# A nanobody against a clostridial DUF5348 protein

The target was a DUF5348 domain-containing protein from Clostridium, possibly just one domain of it: MNKKYIKAKLTTEKTLGMLNNIRKIASVYEFEDKQVYKALENVIESIEDFINEIEYYSKSAEVGKLYINSNGRYELNSKELYSGYPIEVYNEEYGEWNAGRIEYSNKYGGYYFYNCDEEHFALNDGMKARIRG

The starting binder was a 122-residue nanobody: QVQLQESGGGLVQAGGSLRLSCAASGTGFPLSRMGWYRQAPGKEREFVATIARTGRETYADSVKGRFTISRDNAKNTVYLQMNSLKPEDTAVYYCAVPSGKYPAFPWVFGYWGQGTQVTVSS

Predicted structure:
Amino acid sequence: MNKKYIKAKLTTEKTLGMLNNIRKIASVYEFEDKQVYKALENVIESIEDFINEIEYYSKSAEVGKLYINSNGRYELNSKELYSGYPIEVYNEEYGEWNAGRIEYSNKYGGYYFYNCDEEHFALNDGMKARIRG
Amino acid sequence: QVQLQESGGGLVQAGGSLRLSCAASGTGFPLSRMGWYRQAPGKEREFVATIARTGRETYADSVKGRFTISRDNAKNTVYLQMNSLKPEDTAVYYCAVPSGKYPAFPWVFGYWGQGTQVTVSS
Repeated sequence: MNKKYIKAKLTTEKTLGMLNNIRKIASVYEFEDKQVYKALENVIESIEDFINEIEYYSKSAEVGKLYINSNGRYELNSKELYSGYPIEVYNEEYGEWNAGRIEYSNKYGGYYFYNCDEEHFALNDGMKARIRG
Repeated sequence: QVQLQESGGGLVQAGGSLRLSCAASGTGFPLSRMGWYRQAPGKEREFVATIARTGRETYADSVKGRFTISRDNAKNTVYLQMNSLKPEDTAVYYCAVPSGKYPAFPWVFGYWGQGTQVTVSS
């Protein structure tokens, strides 16, 4: 990841601190205060999401293939994965990575890829995936 | 450290309703995301719903239209209103929040409550 995004994260963290201080003391009595406060909450959430994206994608990725184990859970490079665990799965058809997580549902016959970018899909043995840590 | 306490579970007949609560303590600020997962006997933990600090809601397909997540930021409390309950909703319901181990990943939950049992009889 380009080092300028690390600088952007550090700068944005300072701004987040300042906005949180304002949020703590801001009045919400007037109709206008309530509207602006809602807008401030949205900005803070977007800033937090931006910081979160940089923090996560700054971590080293370990690539491998998913295989289901005897417990019915998927593993990547001998690491057992469970509900809520973040993963990225390679879409062979479009030649691109999708971000998301592993979740469990009978709708998909068990563990599936909760896709943050596109439709969710069932996991299968041999799918190319990566975890960060 | 964040501590989570769920309440409001119980036994209910199919078609009935329950309201779960989860109070978070150990922080001075509203948590960015809060969520609910559930685990039925012999099954793995299943995603149910999440809510952002701003109130933006996300639901599993199996509960859309029947369950409503909400939060009270002043109390650091998340709620799950469960309507039109079905026997397949029977599970231990867990409240979850992001951990310091994964502070940057809003759907990775690191703190879990002890759970509250919901049983839906047919």

Both chains are numbered sequentially, without an antibody numbering scheme. The structures and binding changes here are computational predictions, not observations.

The target's site combined an acidic helical face (E41, E45, E48, D49, E53, E55) with strands bearing P86, R101, E103 and Y114. The nanobody began with CDR2 against the acidic face, CDR3 over target Y56, P86 and R101, and its framework against target R73, S83 and E103. Each design mutated the parent, meaning the best binder up to that point.

## 1. F105I/V108Y

Putting F105I/V108Y into the binder raised its predicted affinity. In CDR3, I105 kept the phenylalanine's packing against target Y56 and P86, while Y108 reached target Y85 as well as P86, which valine had already touched. The ring's wider coverage may have helped, though neither mutation was tested alone. This became the parent.

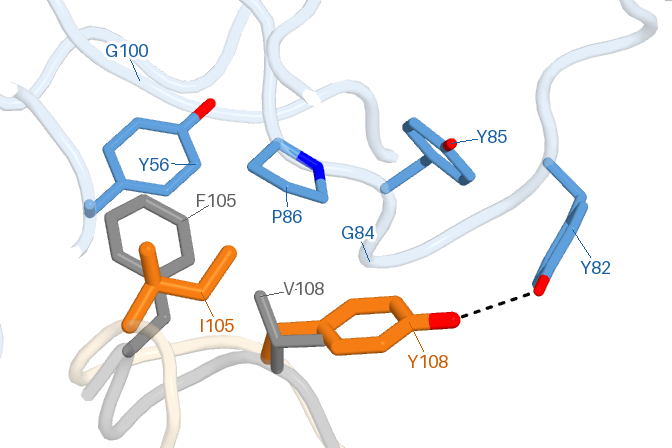
F105I/V108Y near target Y56, Y85 and P86, with old side chains gray, new ones orange and target residues blue. Dashes in these pictures mark polar contacts in a single prediction; the description keeps to bonds found in a majority of the models.

## 2. T54I/Y102N

According to the model, T54I/Y102N greatly weakened binding. No reliable complex emerged. In the parent, T54 of CDR2 lay against target E41, N42 and E45, hydrogen-bonding to the last, and Y102 of CDR3 rested on target L16 and E48. Isoleucine has no hydroxyl to offer that polar patch, but losing the tyrosine ring could also have mattered.

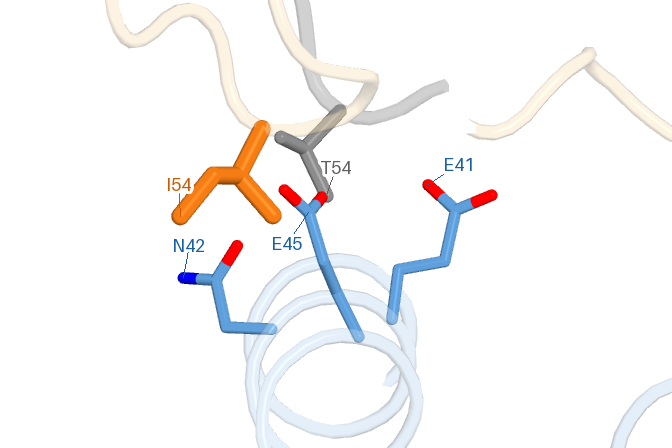
T54I beside target E41, N42 and E45.

## 3. T58D

With T58D, the binder was expected to underperform the parent. T58 in CDR2 had only grazed target Y114, and the mutant could not be placed with confidence, so the contacts offered no explanation.

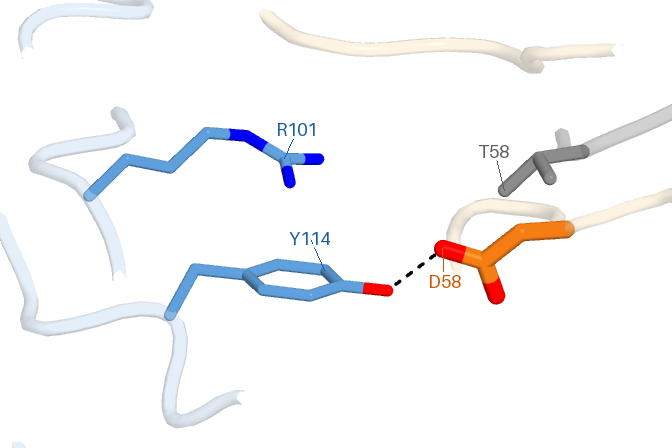
T58D with target R101 and Y114.

## 4. T58D/P106G/W107Y

Against the parent, T58D/P106G/W107Y was predicted to make a far better binder. The pose shifted, and D58 formed a salt bridge with target R101 and a hydrogen bond to target Y114. In CDR3, W107 had lain against target P86, R101 and C116. Y107 instead packed on and hydrogen-bonded to R101, and its backbone paired with that of target G84. Position 106 made little contact before or after, while binder P103 settled onto target Y56 and P86.

Since T58D alone had fared worse, the aspartate apparently needed the altered loop, with glycine perhaps freeing the backbone to rearrange. This triple mutant became the parent.

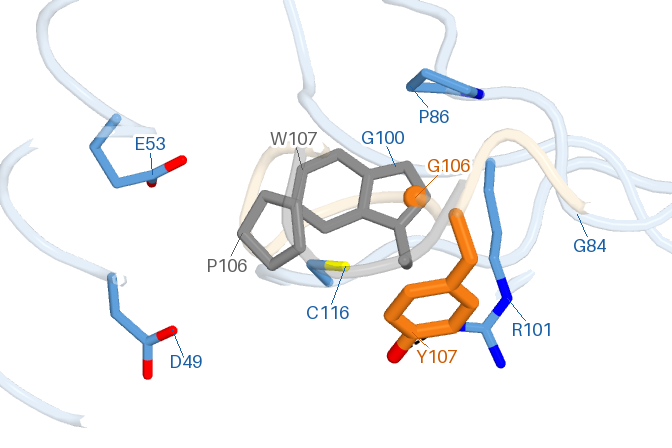
W107Y/P106G near target G84, P86, R101 and C116.

## 5. G106Y/Y108W/F109S

With G106Y/Y108W/F109S in place, the modelled binding was weaker. Y106 packed against target R101, W108 moved from target Y85 and P86 to G84, and S109 lost the phenylalanine's faint contacts. Despite some gains elsewhere, the salt bridge from binder D58 to target R101 disappeared. The new ring at 106 may have disturbed that arginine.

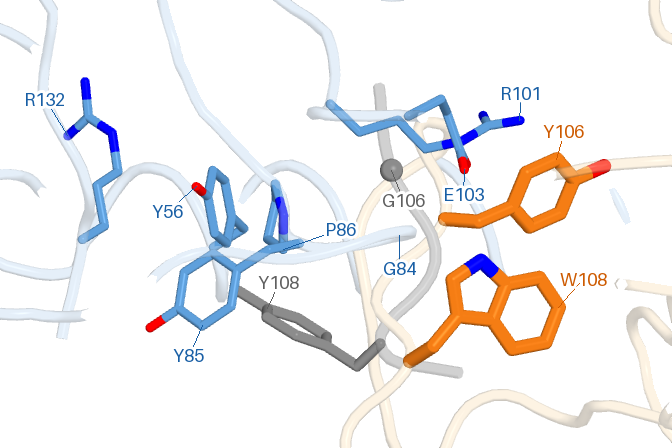
Y108W/G106Y near target G84, Y85, P86 and R101.

## 6. S32K/R53D/A104K

The S32K/R53D/A104K variant was predicted to lose much of its affinity, and it had no dependable pose. S32 in CDR1 had made no lasting contact, and A104 had bonded through its backbone to target E53. Binder R53, although close to target R23, had formed a salt bridge with target E48 and packed on E45. Placing an aspartate among those glutamates was the likeliest problem, though it was not isolated.

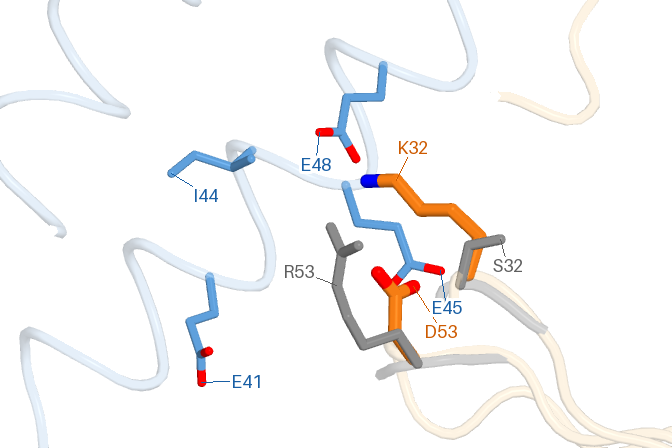
R53D/S32K laid onto the parent's pose, with target E41, I44, E45 and E48.

## 7. K101G/P103G

Introducing K101G/P103G sharply lowered the computed affinity. Binder K101 lost its salt bridge to target E55, and G103 merely brushed target N52, whereas the proline had packed on Y56 and P86. The backbone bond between binder Y107 and target G84 also went. Besides removing side chains, the glycines probably loosened CDR3.

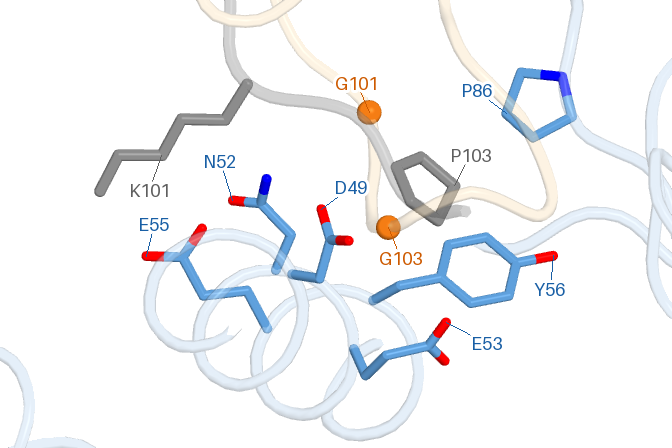
P103G/K101G near target N52, E55, Y56 and P86.

## 8. K101A/I105V/Y108T

The model suggested that K101A/I105V/Y108T diminished binding severely. A101 touched target E55 and Y56 and made a backbone bond to K59, but could not form the lysine's salt bridge. V105 kept target A99, G100 and C116 while letting go of Y56 and P86, and T108 retained the tyrosine's partners. Framework Y37 also lost target E103. The missing charge was one plausible cause among several.

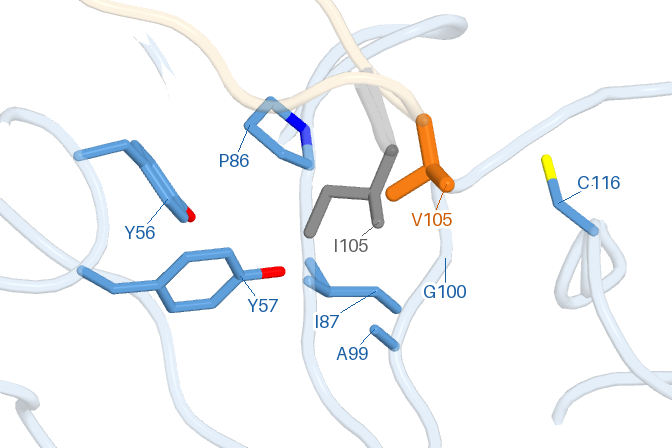
I105V among target Y56, P86, A99, G100 and C116.

## 9. A52I/Y102R/I105Y

Carrying A52I/Y102R/I105Y, the binder was expected to fall far behind the parent. I52 pressed against target E45, which alanine had scarcely reached, and R102 stayed as peripheral as the tyrosine. Y105 hydrogen-bonded to target Y57 but gave up packing on Y56, P86, A99 and C116. Binder K101 lost its bridge to target E55. A poorly fitting ring at 105, or a greasy group against a carboxylate at 52, could have been responsible.

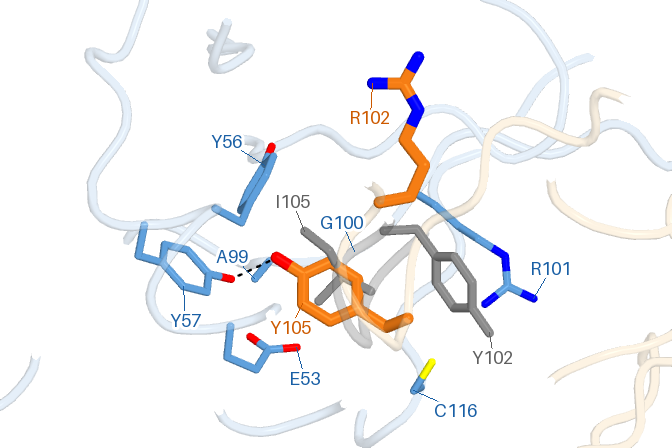
I105Y/Y102R near target Y56, Y57, A99 and G100.

## 10. A104Y

Relative to the parent, A104Y was predicted to leave a much poorer binder. The alanine had made a backbone hydrogen bond to target E53, and the mutant gave no trustworthy pose. This version of the loop may have been unable to accommodate the ring.

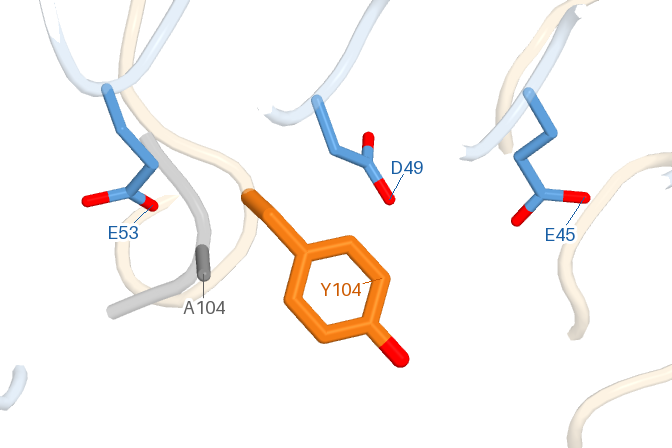
A104Y beside target E45, D49 and E53.

## 11. I105V

With I105V alone, the modelled binding was about the same. The shorter side chain lost target Y56 and P86 but kept A99, G100 and C116, and the backbone bonded to target R101. The large drop in design 8 therefore probably involved its other mutations. The parent kept I105.

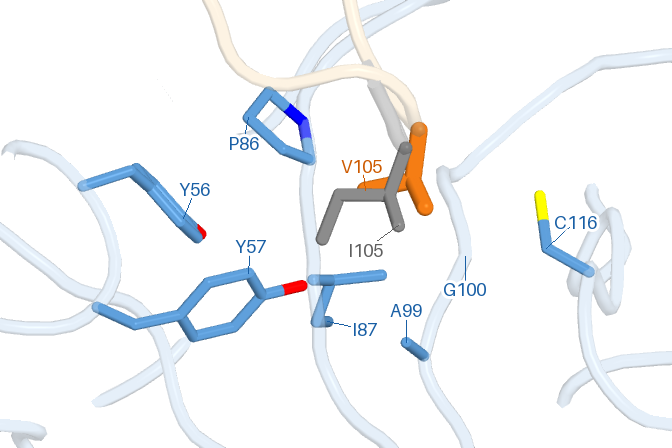
I105V with target Y56, P86, A99, G100 and C116.

## 12. P103R

The P103R variant was predicted to suffer a large loss of affinity. No convincing pose was found. Proline had sat against target Y56 and P86 while restraining the CDR3 backbone, and a long, charged side chain was presumably a poor substitute in either role.

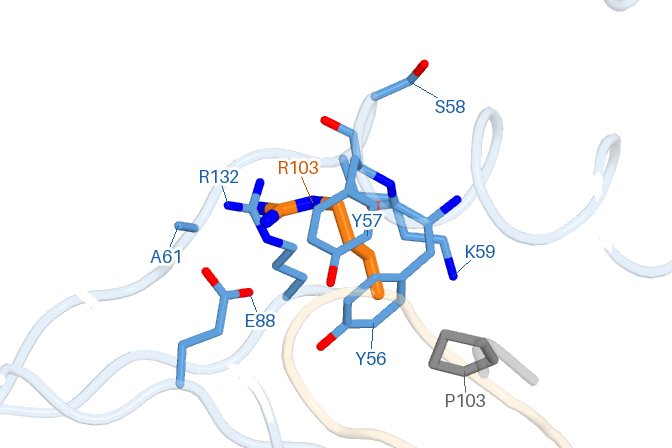
P103R laid onto the parent's pose, near target Y56, Y57 and K59.

## 13. D58M

When D58M went into the binder, predicted affinity fell steeply. Methionine only skimmed target Y114, losing the hydrogen bond to it and the salt bridge to target R101. Hydrophobic bulk apparently could not replace the carboxylate.

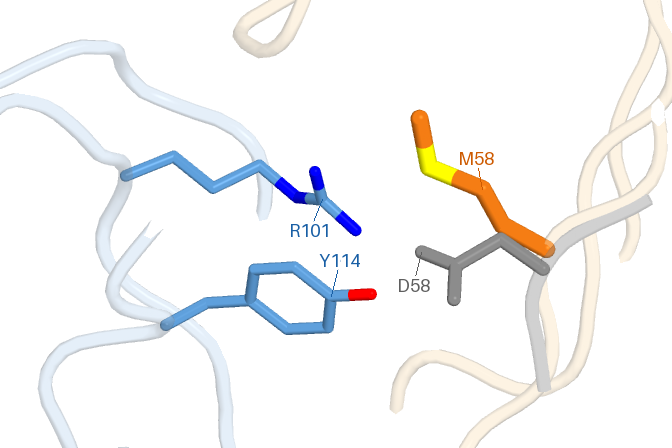
D58M beside target R101 and Y114.

## 14. D58V

In the model, D58V greatly diminished binding. Valine lost the same polar interactions, and framework E46 came away from target S105. A short and a long nonpolar residue had now fared alike, which pointed to chemistry more than size.

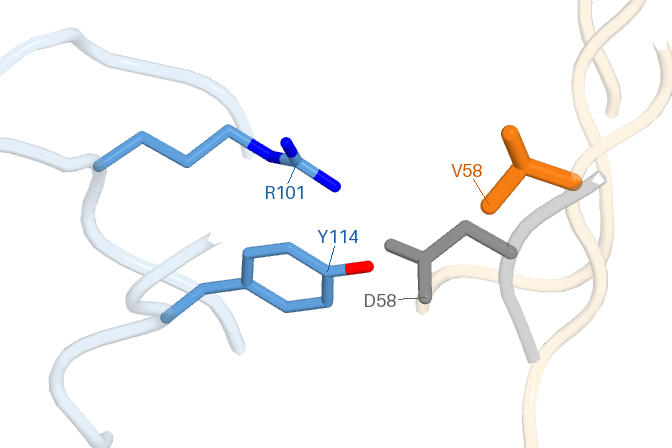
D58V beside target R101 and Y114.

## 15. S32T/D58N/Y102V

With S32T/D58N/Y102V included, the binder was expected to trail the parent badly. Its pose was unresolved. S32 had lacked a steady partner and Y102 had hardly touched target N52, so suspicion fell on N58, which can hydrogen-bond but has no charge to pair with target R101. The combination left that unproven.

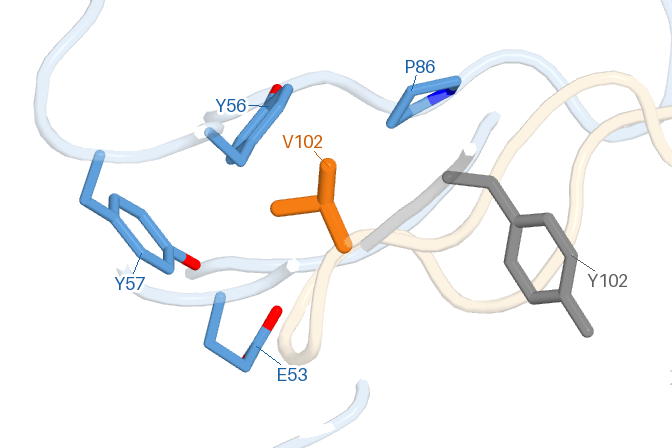
Y102V laid onto the parent's pose, with target E53, Y56, Y57 and P86.

## 16. A52S

Compared with the parent, A52S was predicted to give a better binder. Where alanine had made only glancing contact, serine hydrogen-bonded to target E45. Nearby, binder T54 gained packing on target E41 and a hydrogen bond to N42. A small donor seemed to suit the carboxylate and help seat CDR2. This became the parent.

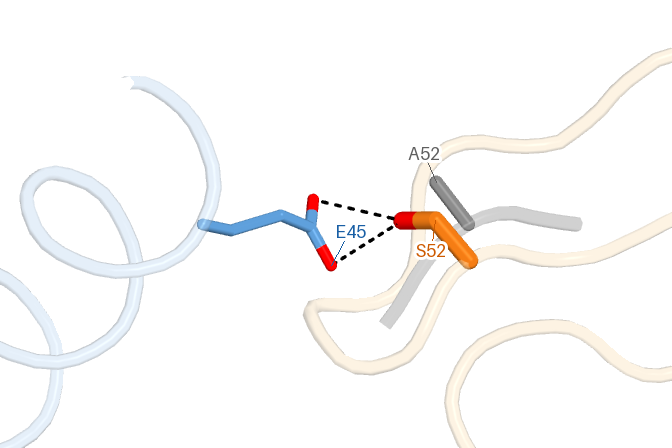
A52S beside target E45.

## 17. E57T/Y102G/A104Y

With E57T/Y102G/A104Y in place, the computed binding was roughly unchanged. Positions 57 and 102 made little or no contact before or after. Y104 packed on target D49 and kept the backbone bond to E53, but binder K101 lost target E55, and binder I105 lost target Y56 and P86. Tyrosine at 104 was thus tolerated here, unlike in design 10, perhaps because G102 let the loop adjust, although S52 and T57 also differed. The parent was retained.

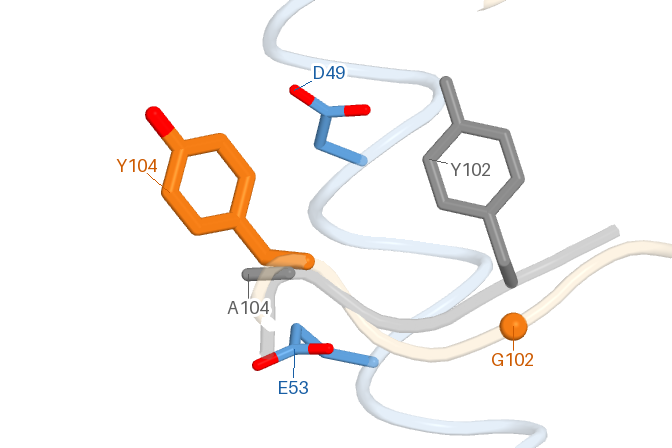
A104Y/Y102G with target D49 and E53.

## The final binder

The best was design 16, which carried A52S/T58D/F105I/P106G/W107Y/V108Y and was predicted to bind far better than the starting nanobody, with a confidently modelled interface.

Its sequence was: QVQLQESGGGLVQAGGSLRLSCAASGTGFPLSRMGWYRQAPGKEREFVATISRTGREDYADSVKGRFTISRDNAKNTVYLQMNSLKPEDTAVYYCAVPSGKYPAIGYYFGYWGQGTQVTVSS

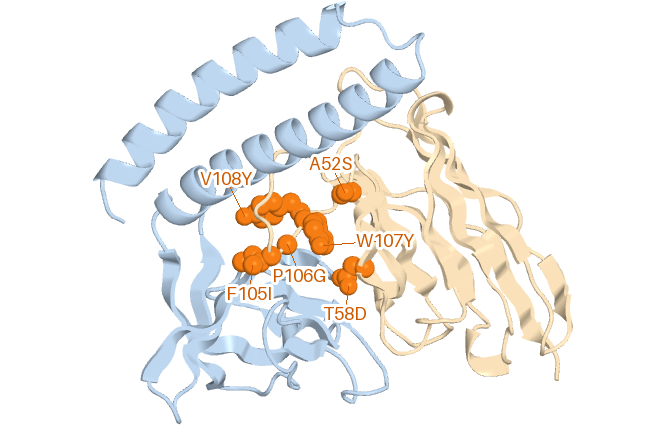
The final complex, with the target pale blue, the binder pale orange and side chains that differ from the start as orange spheres.

## What this target wants

On the acidic helical face, the predictions favor hydrogen-bond donors and positive charge: binder S52 and T54 at target E45, R53 at E41 and E48, R56 at E45 and D49, and K101 at E55. Of these, only S52 was tested alone.

At target R101 and Y114, they favor aspartate at binder 58, provided it comes with G106/Y107 in CDR3. Around target Y56, P86, A99 and G100, they favor compact nonpolar side chains, proline at 103 and isoleucine or valine at 105, with Y108 covering target Y85. Framework Y37, E44, R45 and D61 complete the interface at target E103, R73, S83 and K107, but were never varied.

The predictions argue against nonpolar replacements for D58, arginine at 103, and tyrosine at 104 without accompanying changes. Less certainly, since these came in combinations, they discourage acid at 53, hydrophobic bulk at 52 or 54, stripping the side chains at 101 and 103, and tyrosine at 105 or 106.